# Reading an antibody interface on a bacterial nucleotidyltransferase, mutation by mutation

The residue to watch here is an arginine at the very end of a target helix, where the chain turns into a loop. It is large, positively charged and flat enough to stack against, so a binder can approach it with an aromatic ring, an acid, or both. The target is a bacterial nucleotidyltransferase, and the binder is an antibody Fv with a heavy chain (HC) and a light chain (LC). Every structure and every outcome below is computed; nothing has been measured in a lab.

Target sequence: MRPETLVRDYRAACDKLAAAMRKKDPSELERAGAIQYFELAFELGWKACKAKAEELGLTEVRSPRAALREAMAQKWIRDETRWLEMLEARNRMAHVYSAEQALEVFGRLADFSRALGQLAQALEGLAETK

Starting binder, the first parent: VH: DVQLQESGPSLVKPSQTLSLTCSVTGDSITDYAWSWIRKFPGNRLEYMGYVFDPGFTYYNPSLKSRISITRDTSKNQYYLDLNSVTTEDTATYYCANLPDDYWGQGTLVTVSA VL: DIVLTQSPATLSVTPGNSVSLSCRASQSVLISLHWYQQKSHESPRLLIKFASLLESGIPSRFSGSGSGTDFTLSINSVETEDFGMYFCQQSFGKPKTFGGGTKLEIK

Computed backbone of the complex, before any changes:
């Protein structure tokens, strides 16, 4: 998939998550939906980083962890600790934890949404400077 | 690139423990959940469980009294032990990381007297 | 367990034609439905994540749609390399479950 398409889809997923985080007093289903939008946005985000890295001739970005390292090196992200927390949450949620674990992840989604949006802005900025 | 390889016996007798090893190369196992999945004759796939850093595990309730999944980060390996097997445990066993789509080649284990 | 029912069980198609494969969940999995291909003597290969996200390296003739309980994998202009088994898999409920598969074969 072309990097421009991935970045656009990534922004759309980030916007869906941000909108979900503005919902006051969400239902259990709305919380589950927000978590799924986080999972989707995280996947699109690291894949967009991979595609941008490939445009730069970097071919060793083959995993979410490698994408995080490269995004830090390229200064596309600033908060490594938050991104490691997101990777942990993504890895935990990929295996479907208890309702209590889902609520814990939901409680962190506002901070995650902000970090995901910052990456979207950085990647969009790369397209503009070209 | 990440590669996974199953190893262990191809034949196990009923009532014994089926023990398999998954060897992982190309990345560390420390930051991911690592799963076992089996495919029965007739193409039915069953998710068996995972092990995750820091040692959290999940086992399919259908297997939880018989199954153990462990890891050894110094060897970059993780393991399946399935106790008290019967002929119904005959299947191809895969080690896998589902989120990143890494799979071993699969190993056929036959349970027969 | 969330049961995933795939239909049809077997689909015969002439290369160049398009097909759709169905996966129905016994209860909502929201968008946490994924599609795998498995060819003979190979491991499963992820095609589609989260109902519609095409995986890197997968040809654009593959697409996915649906949410909740009804999901579709579409293959536009089937090629000879596409024949094999297709499985849906859900990651919303415990345990994770797979559908029974659809065999795509040459007509």
């Amino acid at each position: 998939m072309r990097p421009e398409t991935l970045v656009r889809d990534y922004r759309a997923a980030c916007d869906k998550l941000a909108a979900a985080m503005r919902k006051k007093d969400p239902s259990e289903l709305e919380r589950a939906g927000a978590i799924q939008y986080f999972e989707l946005a995280f996947e699109l985000g690291w894949k967009a980083c991979k595609a941008k890295a490939e445009e730069l001739g970097l071919t060793e970005v083959r995993s979410p962890r490698a994408a995080l390292r490269e995004a830090m090196a390229q200064k596309w992200i600033r908060d490594e600790t938050r991104w490691l927390e997101m990777l942990e949450a993504r890895n935990r949620m990929a295996h479907v934890y208890s309702a209590e674990q889902a609520l814990e992840v939901f409680g962190r989604l506002a901070d995650f949404s902000r970090a995901l949006g910052q990456l979207a802005q950085a990647l969009e900025g790369l397209a503009e400077t070209k | 690139d990440v590669q996974l390889q199953e190893s262990g016996p191809s034949l196990v007798k009923p009532s014994q423990t089926l023990s398999l090893t998954c060897s992982v190369t190309g990345d560390s196992i420390t930051d991911y959940a690592w799963s076992w999945i089996r495919k029965f004759p007739g193409n039915r796939l069953e998710y068996m469980g995972y092990v995750f850093d820091p040692g959290f595990t999940y086992y399919n309730p259908s297997l939880k009294s018989r199954i153990s999944i462990t890891r050894d980060t110094s060897k970059n390996q993780y393991y399946l032990d399935l106790n008290s097997v019967t002929t119904e445990d005959t299947a191809t066993y895969y080690c896998a990381n589902l989120p990143d789509d890494y799979w071993g080649q699969g190993t056929l284990v036959t349970v027969s007297a | 367990d969330i049961v995933l029912t795939q239909s049809p069980a077997t689909l015969s198609v002439t290369p160049g034609n398009s097909v759709s494969l169905s996966c129905r969940a016994s209860q909502s999995v929201l968008i946490s439905l994924h599609w795998y291909q498995q060819k003979s003597h190979e491991s499963p290969r992820l095609l589609i994540k989260f109902a519609s996200l095409l995986e890197s390296g997968i040809p654009s003739r593959f697409s996915g749609s649906g949410s909740g309980t009804d999901f579709t994998l579409s293959i536009n202009s089937v090629e000879t390399e596409d024949f094999g088994m297709y499985f849906c898999q859900q990651s919303f409920g415990k345990p994770k479950t797979f559908g029974g598969g659809t065999k795509l074969e040459i007509k």

Numbering simply runs along each chain, so it won't match the usual antibody schemes. The arginine is target Arg92. In the starting model, HC Phe52 and Phe56 both lie against it. HC Asp31 and Asp100 pair with target Arg65 and Arg90. The LC covers a neighboring helix around target Gln36, Glu39 and Leu40, and its third CDR reaches the loop at Val96 and Tyr97.

## LC G93I

Predicted binding of this binder to the target, given G93I, drops. The parent stays as it is. LC Gly93 sits in CDR-L3 near target Val96 and Tyr97 but has no steady contact with the target. The model of the mutant is too uncertain to say where the new isoleucine goes, so the contacts don't explain the loss.

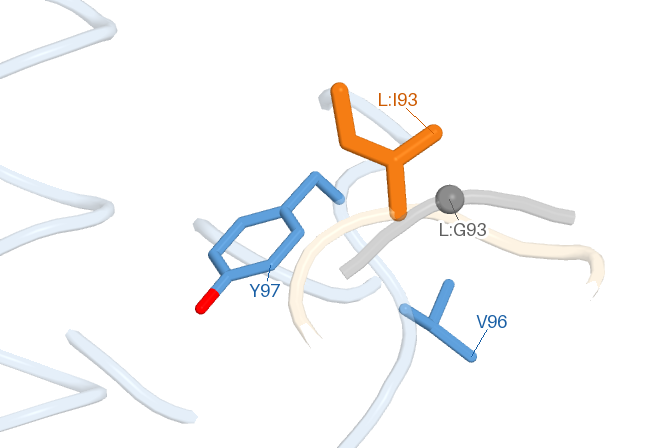
Close-up of LC G93I with target Val96 and Tyr97; the old side chain is gray, the new one orange and the target's residues blue. The close-ups each come from a single predicted structure, whose polar contacts are dashed; only those that persist from model to model count as bonds in the text.

## HC S35E, LC S32D and LC F92L

With S35E, S32D and F92L together, the predicted affinity of the binder for the target falls sharply, and the parent is kept. In the parent, LC Ser32 (CDR-L1) hydrogen-bonds to target Gln36. HC Ser35 (CDR-H1) only grazes His95, and LC Phe92 (CDR-L3) makes slight contact with Ala32 and Gln36. The mutant has no trustworthy placement, so neither the new contacts nor the share of each mutation can be read.

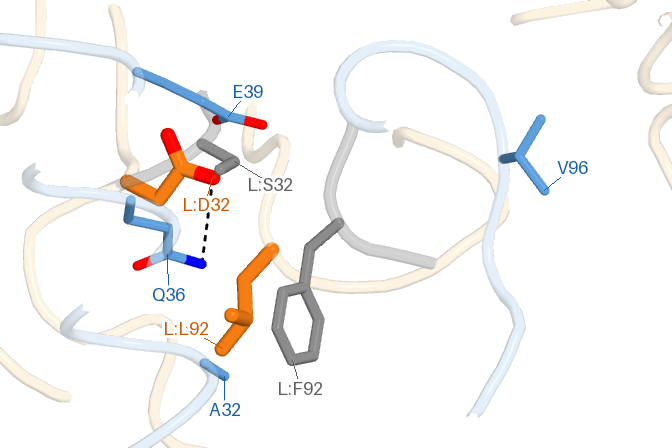
Close-up of LC S32D and F92L with target Ala32, Gln36, Glu39 and Val96.

## LC L30S and LC F50W

L30S plus F50W / the target: strongly unfavorable, by prediction. Neither mutation is carried forward. LC Leu30 (CDR-L1) lies on target Leu29, Ala32 and Gln36, while LC Phe50 (CDR-L2) covers Glu39 and Leu40. The mutant's own pose is unreliable. One likely factor is that serine, small and polar, gives up greasy surface that leucine offers to Leu29 and Ala32, but the pair can't be separated.

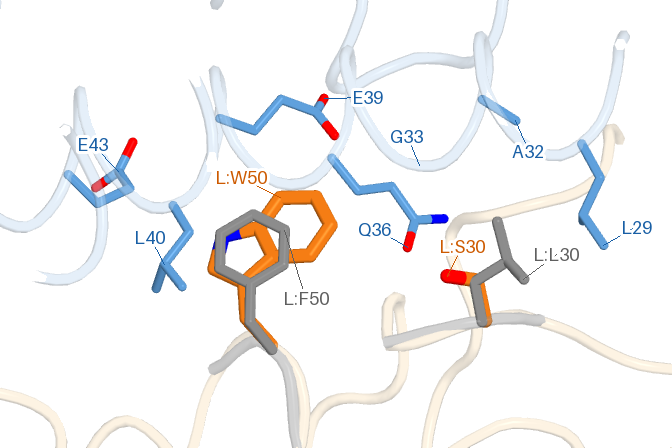
Close-up of LC F50W and L30S, laid onto the earlier design's pose, with target Leu29, Ala32, Gly33, Gln36, Glu39, Leu40 and Glu43.

## HC Y50I, LC K94Q and LC K96R

Predicted binding of this binder to the target, given Y50I, K94Q and K96R, drops, and the parent doesn't change. HC Tyr50 (CDR-H2) rests on target His95. In CDR-L3, the LC Lys94 side chain hydrogen-bonds to the backbone of Tyr97, and LC Lys96 does the same to Ala94. Where the replacements land is unclear. Isoleucine has no aromatic ring to set against His95, which may contribute, though three mutations share the result.

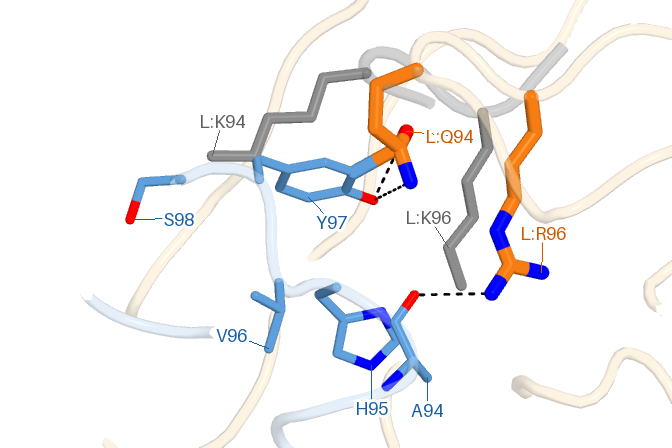
Close-up of LC K94Q and K96R with target Ala94, His95, Val96, Tyr97 and Ser98.

## HC D27N, HC Y102L and LC L53P

With D27N, Y102L and L53P, the predicted affinity of the binder for the target falls by a large margin. The parent survives. LC Leu53 (CDR-L2) is the only one of the three with a solid contact, against target Leu44. HC Tyr102 (CDR-H3) just brushes Arg62 and Ser63, and HC Asp27 (CDR-H1) touches nothing steadily. Proline offers less greasy surface than leucine, a possible cost at Leu44, but the uncertain model can't confirm it.

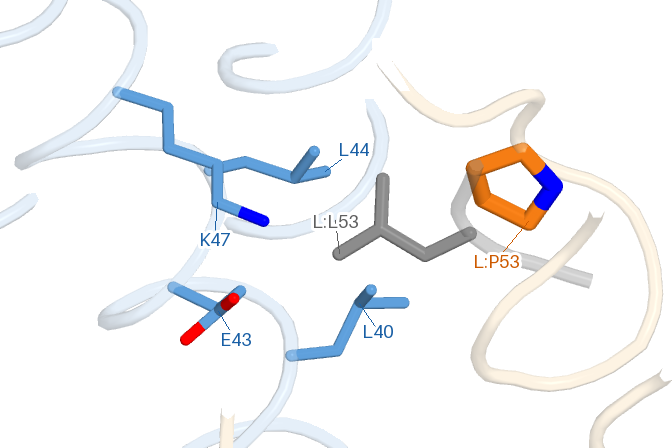
Close-up of LC L53P with target Leu40, Glu43, Leu44 and Lys47.

## HC Y32L, HC A33H and LC K94I

Y32L, A33H and K94I / the target: unfavorable, by prediction. The parent stands. In CDR-H1, HC Tyr32 lies on target Asn91 and HC Ala33 on His95; LC Lys94 holds the Tyr97 backbone and also touches Val96. The mutant's contacts can't be trusted. Isoleucine's side chain cannot hydrogen-bond as lysine's does, which may be part of the cost.

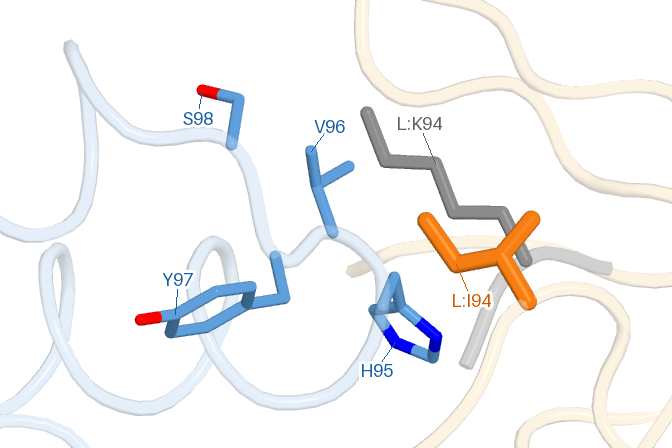
Close-up of LC K94I with target His95, Val96, Tyr97 and Ser98.

## HC F56D

Predicted binding of this binder to the target, given F56D, rises, so this mutant becomes the new parent. HC Phe56 (CDR-H2) lies against target Arg92; Asp56 forms a salt bridge with it instead. The natural inference is that opposite charges suit this spot better than a greasy ring does. LC Ile31 also picks up contact with Leu40.

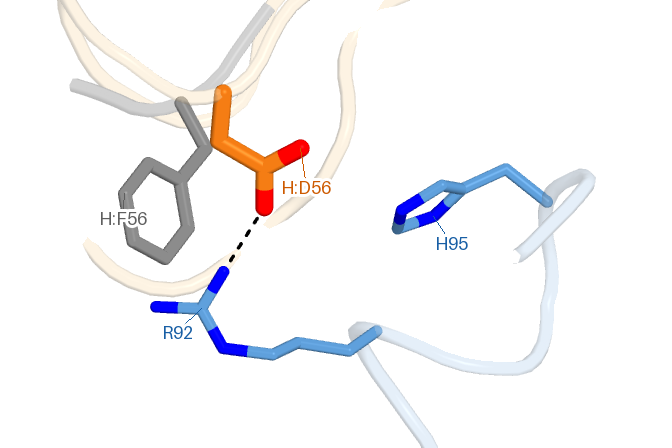
Close-up of HC F56D with target Arg92 and His95.

## LC F50Y

With F50Y, the predicted affinity of the binder for the target stays about where it was, and the parent keeps Phe50. Tyr50 still covers target Glu39 and Leu40 and adds a hydrogen bond to Glu39. The aromatic ring is preserved, which probably explains why nothing is lost; the extra hydrogen bond brings no visible gain.

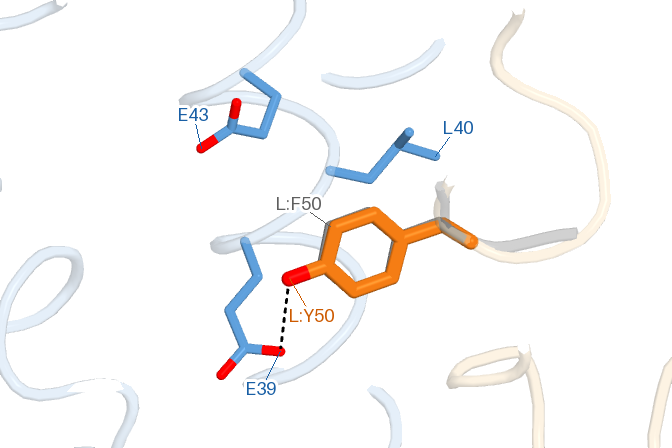
Close-up of LC F50Y with target Glu39, Leu40 and Glu43.

## HC D31G, HC P99R and LC S32M

D31G, P99R and S32M / the target: unfavorable, by prediction, and none is kept. HC Gly31 retains the hydrogen bond from its backbone to target Asn91. HC Pro99 (CDR-H3) touches Ala94; Arg99 keeps that contact and gains a salt bridge with Glu39, but sits near the like charge of Arg90. LC Met32 lies on Gln36 without the old hydrogen bond. Repulsion at Arg90 may offset the new salt bridge, and several LC contacts also disappear.

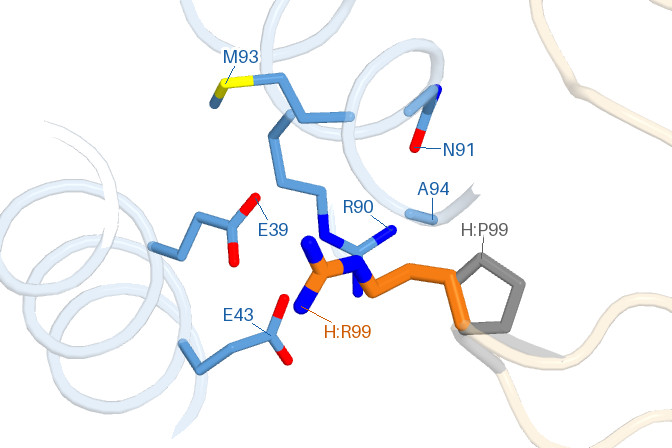
Close-up of HC P99R with target Glu39, Glu43, Arg90, Asn91, Met93 and Ala94.

## HC F52Y and LC S32G

Predicted binding of this binder to the target, given F52Y and S32G, rises. Both mutations go into the new parent. HC Tyr52 (CDR-H2) still lies on target Arg92 but lets go of Asn91. LC Gly32 barely meets Gln36, where serine had a hydrogen bond. On paper this is a loss of contacts, so they don't explain the gain, and the two mutations aren't tested apart.

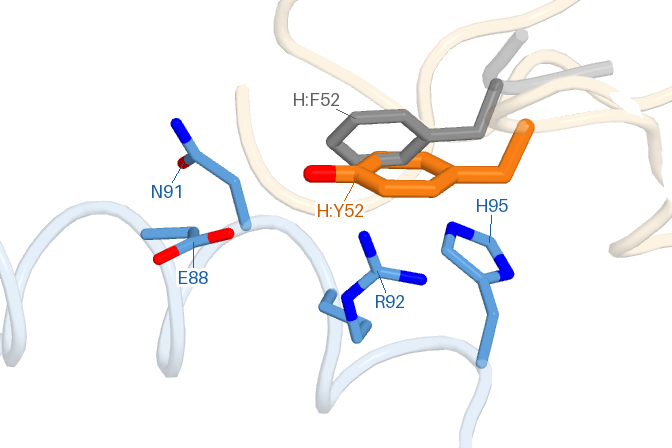
Close-up of HC F52Y with target Glu88, Asn91, Arg92 and His95.

## HC Y50K

With Y50K, the predicted affinity of the binder for the target falls steeply, and the parent remains. Tyr50 packs on target His95; Lys50 makes only faint contact with His95 and Arg92. Lysine swaps an aromatic ring for a positive charge close to an arginine, a plausible reason for the drop. Nearby, HC Ala33 and Pro99 lose their packing, and LC Lys96 loses its hydrogen bond to the Ala94 backbone.

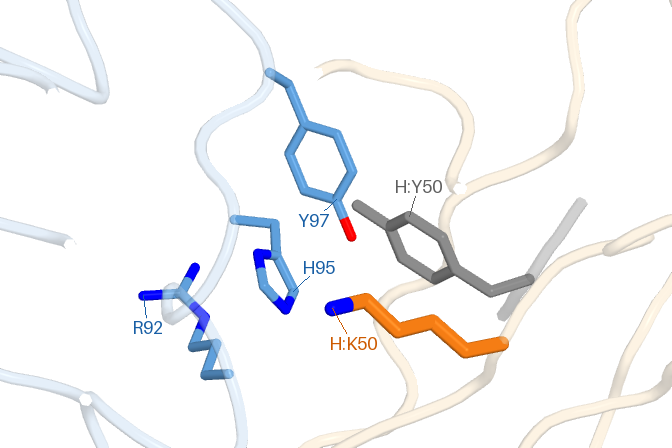
Close-up of HC Y50K with target Arg92, His95 and Tyr97.

## HC Y32E, HC D56F and LC K94Q

Y32E, D56F and K94Q / the target: unfavorable, by prediction, so the parent holds. D56F restores the original phenylalanine, which now misses target Arg92 and only skims Gln101. HC Glu32 has little left of tyrosine's contact with Asn91, and LC Gln94 touches Tyr97 without the hydrogen bond to its backbone. Losing the acid opposite Arg92 fits the decline, though it shares the blame with two other mutations.

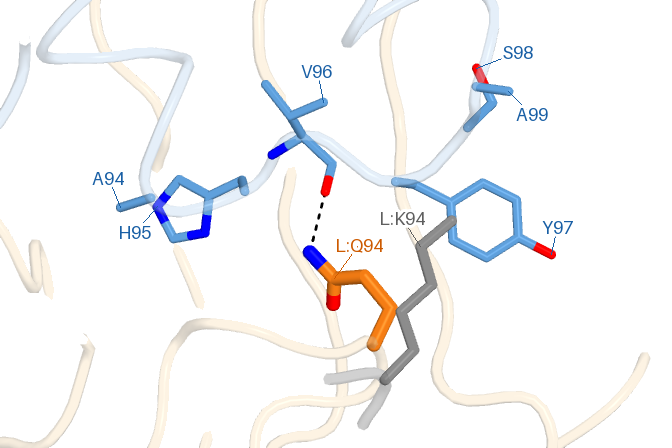
Close-up of LC K94Q with target Ala94, His95, Val96, Tyr97, Ser98 and Ala99.

## HC Y58F, LC G93I and LC K96L

Predicted binding of this binder to the target, given Y58F, G93I and K96L, rises, and all three join the parent. HC residue 58 (CDR-H2) has no steady target contact before or after. LC Ile93 now lies on target Tyr97, and LC Leu96 trades lysine's hydrogen bond to the Ala94 backbone for packing on Val96. Greasy side chains against that part of the loop may help. G93I does worse alone in the first parent, so its effect seems to depend on its surroundings.

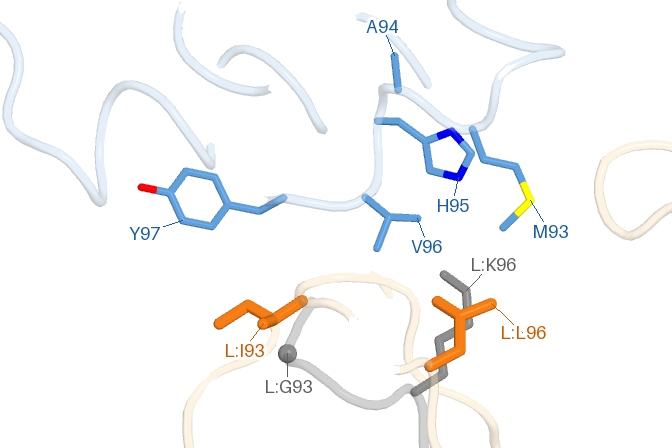
Close-up of LC K96L and G93I with target Met93, Ala94, His95, Val96 and Tyr97.

## HC A33Y

With A33Y, the predicted affinity of the binder for the target falls, and Ala33 stays. The alanine shares a backbone-to-backbone hydrogen bond with target Asn91 and touches Arg92 and Met93. Tyr33 packs on Asn91, Arg92 and His95, but that hydrogen bond goes, as do the one from HC Asp31's backbone to Asn91 and Tyr52's contact with Arg92. The larger side chain probably disturbs neighbors that were already well placed.

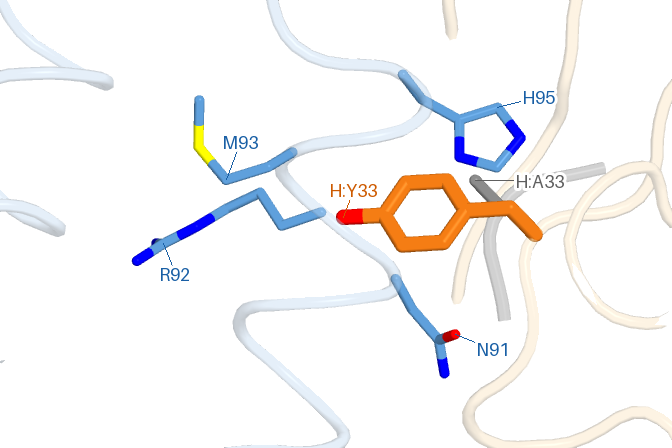
Close-up of HC A33Y with target Asn91, Arg92, Met93 and His95.

## HC Y32E, HC A33Y and HC F58Y

Y32E, A33Y and F58Y / the target: unfavorable, by prediction, and the parent is unchanged. HC Glu32 gains a salt bridge with target Arg65 and a hydrogen bond to Asn91. Tyr33 again costs the backbone hydrogen bonds to Asn91 and Tyr52's hold on Arg92, and residue 58 still touches nothing steadily. The new charge pair apparently doesn't make up for those losses.

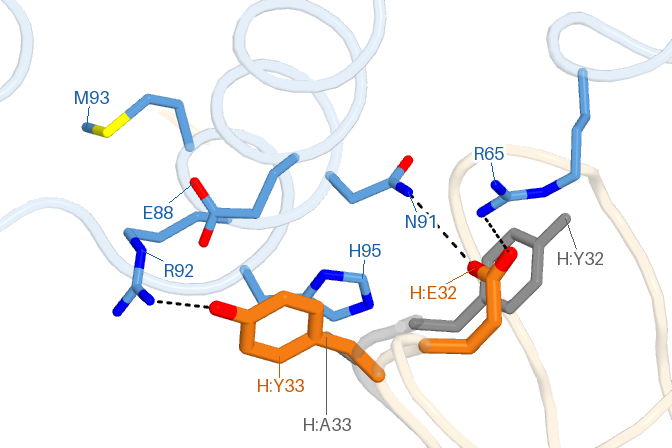
Close-up of HC A33Y and Y32E with target Arg65, Glu88, Asn91, Arg92, Met93 and His95.

## The design that comes out on top

The best design is the parent left standing, with HC F52Y, F56D and Y58F and LC S32G, G93I and K96L. Its predicted binding is far better than the starting binder's, and its modelled interface is confident.

Final binder: VH: DVQLQESGPSLVKPSQTLSLTCSVTGDSITDYAWSWIRKFPGNRLEYMGYVYDPGDTFYNPSLKSRISITRDTSKNQYYLDLNSVTTEDTATYYCANLPDDYWGQGTLVTVSA VL: DIVLTQSPATLSVTPGNSVSLSCRASQSVLIGLHWYQQKSHESPRLLIKFASLLESGIPSRFSGSGSGTDFTLSINSVETEDFGMYFCQQSFIKPLTFGGGTKLEIK

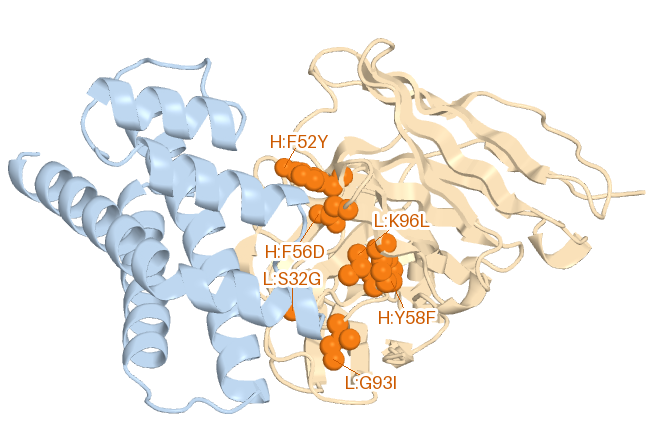
The whole final complex, with the target pale blue, the binder pale orange and the side chains that differ from the start shown as orange spheres.

## What this target wants from a binder

The predictions favor an acid at HC 56, facing target Arg92. That is the clearest lesson, because F56D is tested alone and the reversal appears only in a losing mutant. At HC 52 they favor an aromatic residue on the same arginine, with tyrosine doing well in company. HC 50 favors tyrosine, now against Met93; lysine there is the change to avoid most.

HC 33 favors a small residue that leaves the backbone hydrogen bonds to Asn91 intact. HC 32 looks best as tyrosine, though its replacements are only tried in groups. At HC 99, arginine brings positive charge near Arg90 and is a doubtful choice.

On the LC, position 50 favors an aromatic ring over Glu39 and Leu40, with phenylalanine and tyrosine about equal. Lysine at 94 outlasts glutamine and isoleucine, always in combinations. Greasy residues at 93 and 96 look good together against Tyr97 and Val96, but isoleucine at 93 isn't a safe change by itself. Glycine at 32 is acceptable in the final setting, for reasons the contacts don't reveal. The pairings of LC Lys49 with Glu43, LC Glu55 with Lys47 and HC Asp100 with Arg90 are never tested, but their matched charges make them sensible to keep.